Biochemist: The target is a Fur family transcriptional regulator from Burkholderiales: MRRTLATRAVLGLFLANPQGTLSHAQALASLTARGLDINRVTLYRLLDRLAACGVLQRHADDGARTWRYGLADTGEGTAPRFECDACHRQFRLTEASAPTQAVASDLFRTLAGLGHQGLRVDVSIHGTCASCVPGADAGGEPLP

The starting design is a 63-residue minibinder: QKKKKKKKLKFVKELKPELKELFKEYRKEFKKNGGGSKEARENWKFLKKIFKRIFKRLKKAMQ

Predicted starting complex, target first:
């Protein structure tokens, strides 16, 4: 009973921002803000179980030295993650997914030829997003 | 190894109906708003794709 409420709340959290990621602490804080009182250990175990079954994916955030969770590969397993240095939003660059996949496929083919298995690539890009580039209003729509 | 796989399978079997109900809730909400703006239609298309991938991954996890 309480497990099903927690599971749906957690899934809703990630579905609300499908391209984003959250640390353990961020997920707990978000659920608390939504009025869900969940035990920390229960939440962390649920996040790990969702990642183990492939619903979420877990990856290291070396900058924060913590684990982050996001929805598993939405068909863009190699889509780069972008973090804006100005607004600090994180999102996947779906427009770059095809070119990134092409490069990754070539790398995977070569590495598999050498006998390596279970290959994954994770691409992270830092920079200034289009809405934060100076002069964006001259050529574009103001964004949040 | 057998205990890990058994626990994962039990969790996946419990999770699948929850995901189906959640998908139905999103579909109902989208239809209730009449398919709304272009942004709403694109967002719904994206969510359907996410759900499709999740169900595909759960199917693999049950194998």

Where do they meet?

Structural biologist: Two binder helices cover a hydrophobic patch that includes target L11, L15, L46, L50 and V55, while binder glutamates pair with target R3 and R8. These structures and all effects on binding are computed, not measured.

Biochemist: How does K8V/E14N change binding?

Structural biologist: It sharply erodes predicted binding. In helix 1, binder K8 hydrogen-bonds to the backbone of target A52, and binder E14 pairs with target R3. Valine cannot donate that bond and asparagine lacks the charge, which may explain why the candidate has no reliable placement.

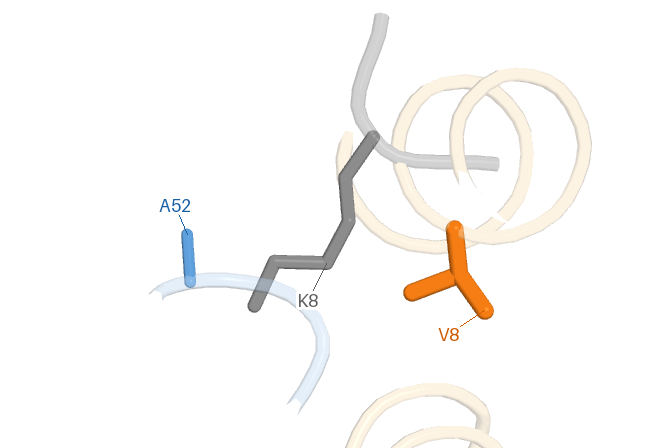
K8V overlaid on the earlier pose beside target A52, with the old side chain gray, the new one orange and target residues blue. Each close-up shows one of several predicted models, with close polar atoms joined by dashes; the description keeps to bonds found in a majority of the models.

Biochemist: Is L22Y/R57Q a better binder than the running best?

Structural biologist: No, it's predicted to be poorer. The helix 1 tyrosine keeps leucine's contacts with target L11 and L15, adding R8 and a backbone hydrogen bond at G12. But the helix 2 glutamine gives up arginine's packing against target G54 and A72 and only grazes C53. That loss, with others elsewhere, may outweigh the gains.

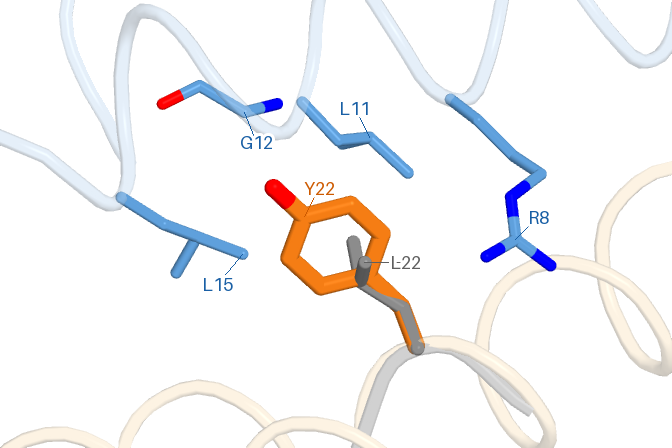
L22Y with target R8, L11, G12 and L15.

Biochemist: Is E14R/L15M predicted to be an improvement?

Structural biologist: No, a large step backward, with no dependable docking. Arginine puts a like charge where glutamate pairs with target R3, and flexible methionine replaces a leucine resting on target L50. Repulsion is plausible, but either swap could contribute.

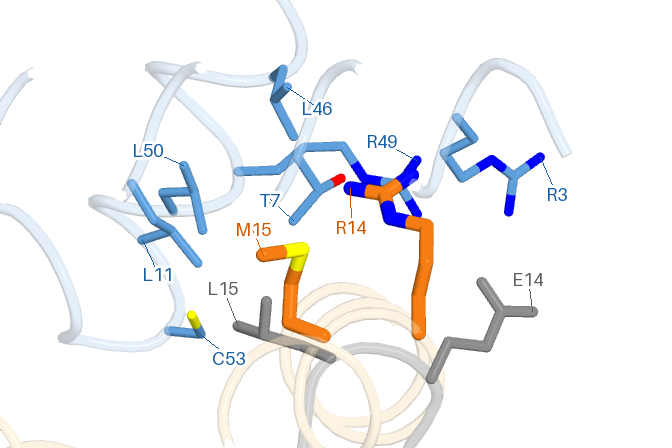
E14R/L15M overlaid on the earlier pose near target R3, L46 and L50.

Biochemist: Is F11Q/L15W beneficial, detrimental or neutral?

Structural biologist: Strongly detrimental in the prediction. Binder F11, in helix 1, nestles among target L46, R49, L50 and C53. Glutamine is a polar substitute for that ring, and tryptophan may crowd target L50, though the new arrangement is too uncertain to tell.

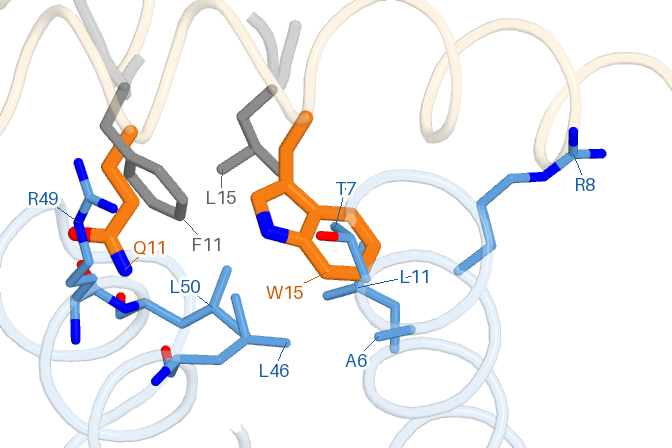
F11Q/L15W overlaid on the earlier pose near target L11, L46, R49 and L50.

Biochemist: Is E25D/L58Q a neutral change?

Structural biologist: No, it's predicted to be very detrimental, and no clear binding mode emerges. Aspartate may be too short to keep binder E25's salt bridge to target R8, while glutamine puts a polar group where binder L58, in helix 2, covers target V55.

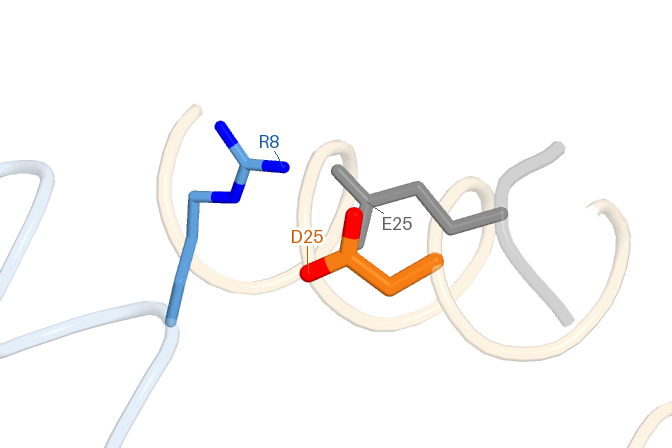
E25D overlaid on the earlier pose beside target R8.

Biochemist: What does K8Y/F11R do to binding?

Structural biologist: It erodes modelled binding. The swaps remove the lysine that bonds to target A52 and put a charge where phenylalanine meets target L46 and L50. Burying that charge is probably costly, but the candidate's placement is unresolved.

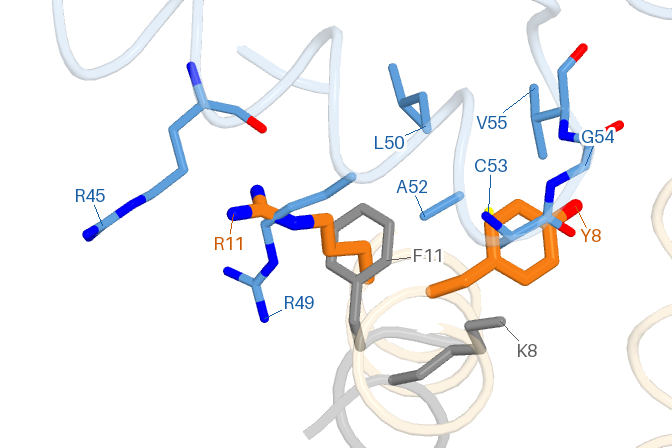
K8Y/F11R overlaid on the earlier pose near target R49, L50, A52 and C53.

Biochemist: Does N43R/I54L bind better than the running best?

Structural biologist: Yes, it's the better binder by prediction, and both helix 2 swaps carry forward. Asparagine has no steady partner, whereas arginine brushes target L15. Leucine, like isoleucine, rests on target V55. Elsewhere, binder E21 meets target R8, while some packing on target L11 and L71 disappears. These contacts don't clearly explain the gain.

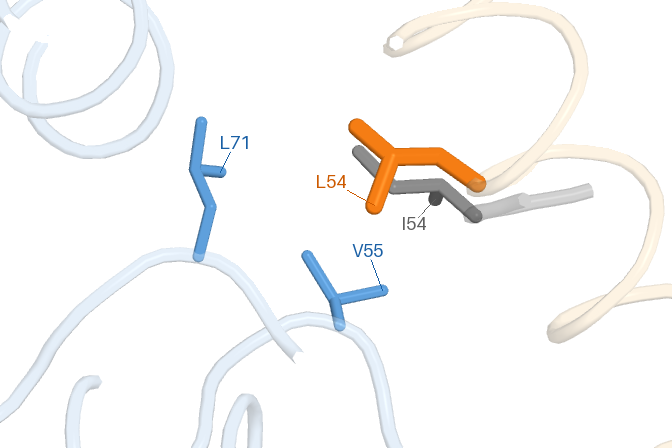
I54L with target V55 and L71.

Biochemist: Is F11L/E25P expected to improve on that?

Structural biologist: No, it's a big step backward, without a trustworthy pose. Leucine offers less surface than phenylalanine to the pocket around target L50. Proline removes the salt bridge to target R8 and probably disrupts helix 1.

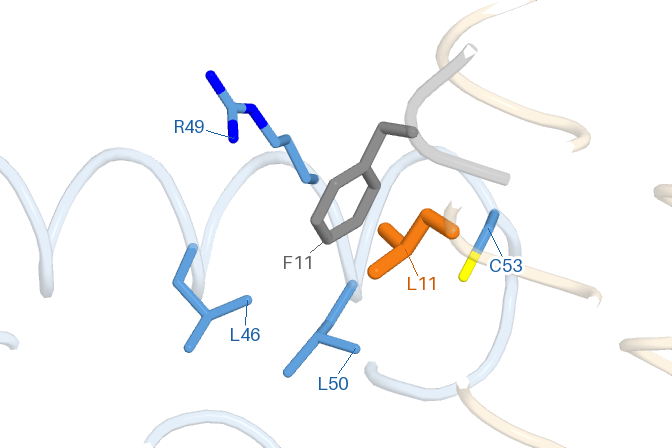
F11L with target L46, R49, L50 and C53.

Biochemist: Which label fits F11L/R53N: beneficial, detrimental or neutral?

Structural biologist: Detrimental, as computed. Leucine keeps target R49 but loses L46, L50 and C53, suggesting an underfilled pocket. In helix 2, asparagine still lies against target T74, trading arginine's backbone hydrogen bond there for bonds to A72 and D73. Binder E18 also loses its salt bridge to target R8.

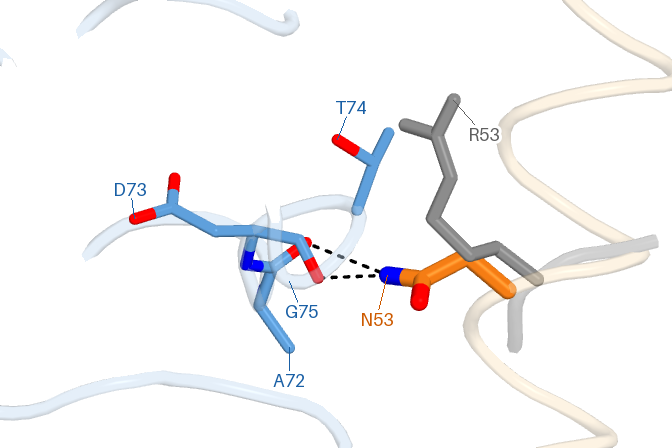
R53N with target A72, D73, T74 and G75.

Biochemist: Is L22M/E29Y neutral for binding?

Structural biologist: No, it's predicted to be beneficial, so both helix 1 swaps join the running best. Methionine keeps target L11 and exchanges L15 for R8. Tyrosine reaches target P144, where glutamate has no steady contact, and binder I50 regains target L71. Aromatic rings often sit well against proline, but neither swap is tested alone.

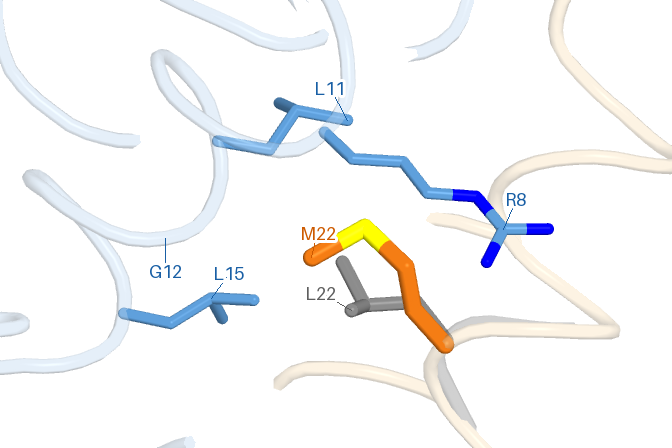
L22M with target R8, L11, G12 and L15.

Biochemist: How does E14W/Y26M affect binding?

Structural biologist: It leaves predicted binding about as is, and the running best stands. Tryptophan replaces the salt bridge to target R3 with packing across R3, T4 and T7. Methionine only skims target L15, whereas binder Y26, in helix 1, engages target L15 and L143. Gains and losses may cancel.

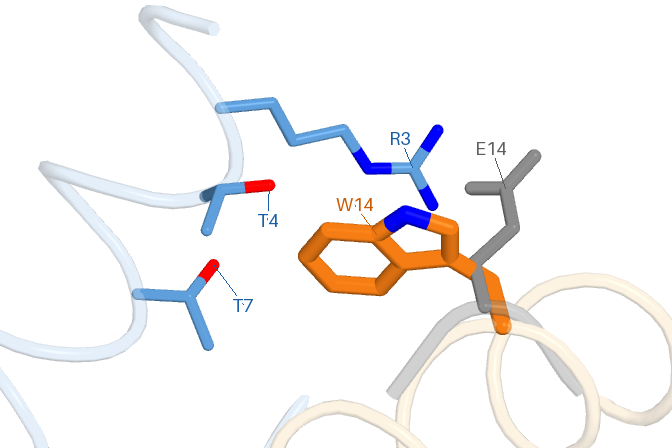
E14W with target R3, T4 and T7.

Biochemist: Is the E18F/M22S candidate a better binder?

Structural biologist: No, it's modelled as far poorer. In helix 1, phenylalanine keeps target T4 and adds T7 but forfeits the salt bridge to R8, which binder E21 takes up. Serine loses methionine's hold on target R8 and L11 and merely grazes L15, probably leaving nonpolar surface uncovered.

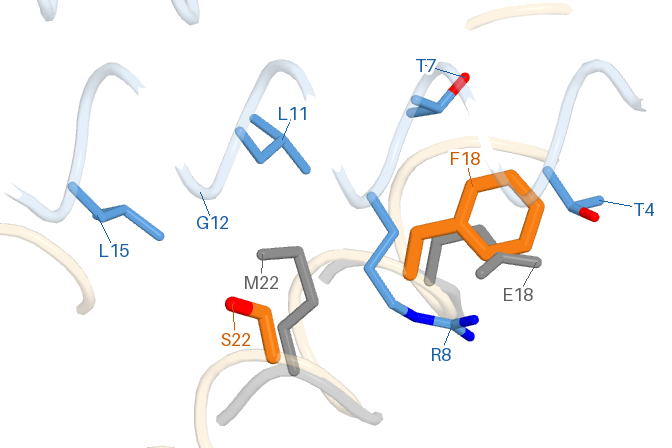
E18F/M22S with target T4, T7, R8, L11 and L15.

Biochemist: Is K8L/E18I predicted to improve on the running best?

Structural biologist: Yes, an improvement, and both swaps are kept. Leucine gives up lysine's hydrogen bond but sits against target A52 and C53. Isoleucine gives up the salt bridge but lies along target T4, T7 and R8, and binder L19 regains target L11. Nonpolar packing apparently repays the lost polar bonds, since threonine methyls and arginine's stem offer hydrophobic surface.

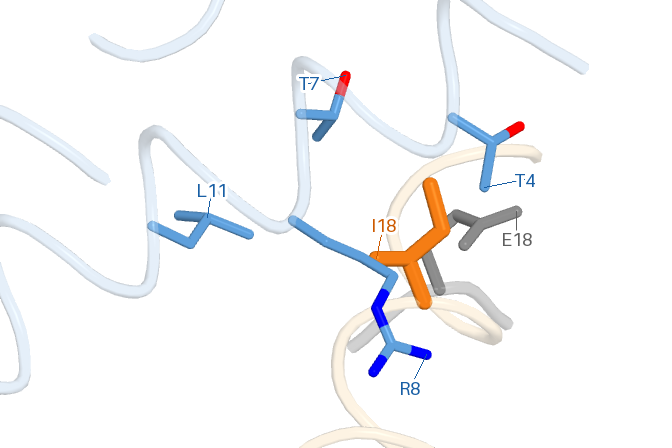
E18I with target T4, T7, R8 and L11.

Biochemist: Would you call K45R/R57K beneficial, detrimental or neutral?

Structural biologist: Neutral by prediction, so neither is kept. Binder position 45, in helix 2, has no steady target contact either way. Lysine at 57 loses target G54 but retains A72 and the salt bridge to D73, suggesting either positive side chain serves.

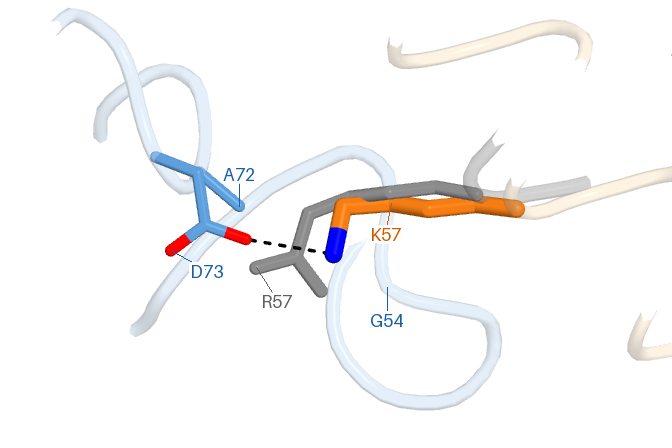
R57K with target G54, A72 and D73.

Biochemist: Is L19A/E21Y a neutral change?

Structural biologist: No, it's computed to be severely detrimental. In helix 1, alanine is probably too small to reach target L11 as leucine does. Bulky tyrosine replaces a glutamate that only skirts target R8. With the docking uncertain, the cause stays open.

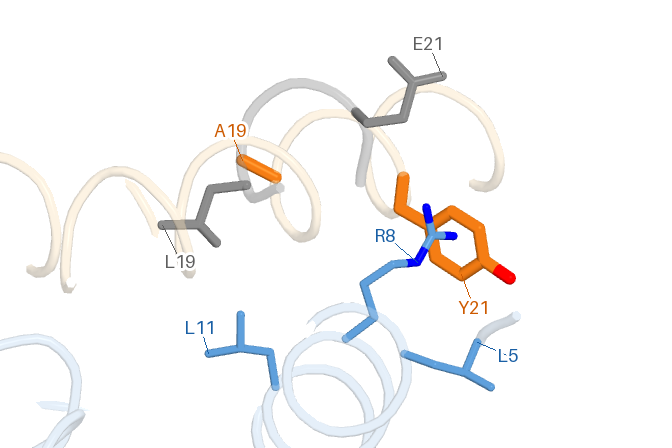
L19A/E21Y overlaid on the earlier pose near target L5, R8 and L11.

Biochemist: What happens to binding with F11E/Y26R?

Structural biologist: Predicted binding erodes greatly, and the binder shifts. Glutamate forms salt bridges with target R3 and R49 but abandons L46 and L50. Arginine only brushes target G12 and L15, where tyrosine covers L15, L143 and P144. The new charge pairs seem a poor trade for aromatic packing.

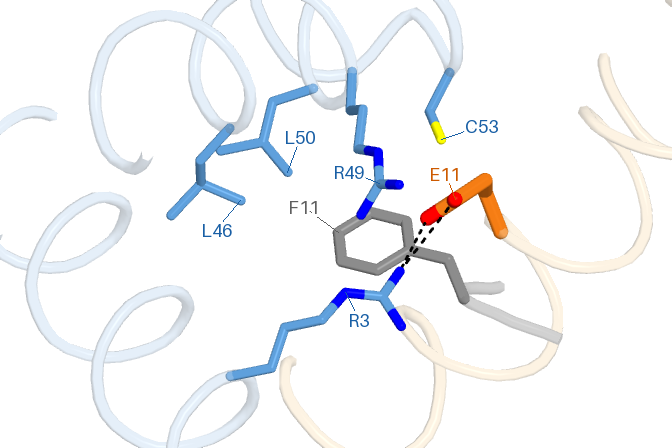
F11E with target R3, L46, R49, L50 and C53.

Biochemist: Which design is best overall?

Structural biologist: The one carrying K8L/E18I/L22M/E29Y/N43R/I54L, with a confidently modelled interface and far better predicted binding than the start: QKKKKKKLLKFVKELKPILKEMFKEYRKYFKKNGGGSKEARERWKFLKKIFKRLFKRLKKAMQ

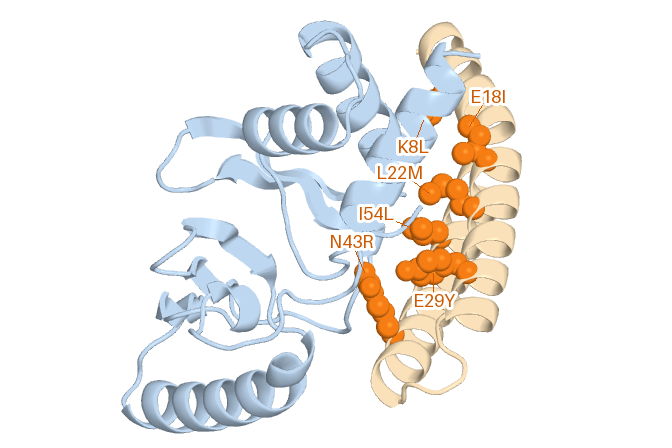
The final complex, with the target pale blue, the binder pale orange and side chains that differ from the start as orange spheres.

Biochemist: So what does this target want from a binder?

Structural biologist: The predictions favor a broad hydrophobic face with polar bonds at its edges, though paired swaps make each position's role an inference. On helix 1, they favor aromatic F11 against target L46 and L50, supported by binder L15 and L19. Nonpolar side chains suit binder positions 8, 18 and 22, while binder Y26, Y29 and F30 cover target L143 and P144.

On helix 2, binder F46, L47, I50, F51, L54 and L58 spread over target L15, P18, V55 and L71. At the edges, the predictions favor binder E25 opposite target R8, a positive residue at binder 57 opposite target D73, and binder R43 bonding to the backbone of target A16 and E141.

They argue against replacing binder F11 with smaller or polar residues, shrinking binder 19 or 22, making binder 58 polar, or putting proline in helix 1. A new salt bridge is unlikely to pay for lost packing in that hydrophobic core.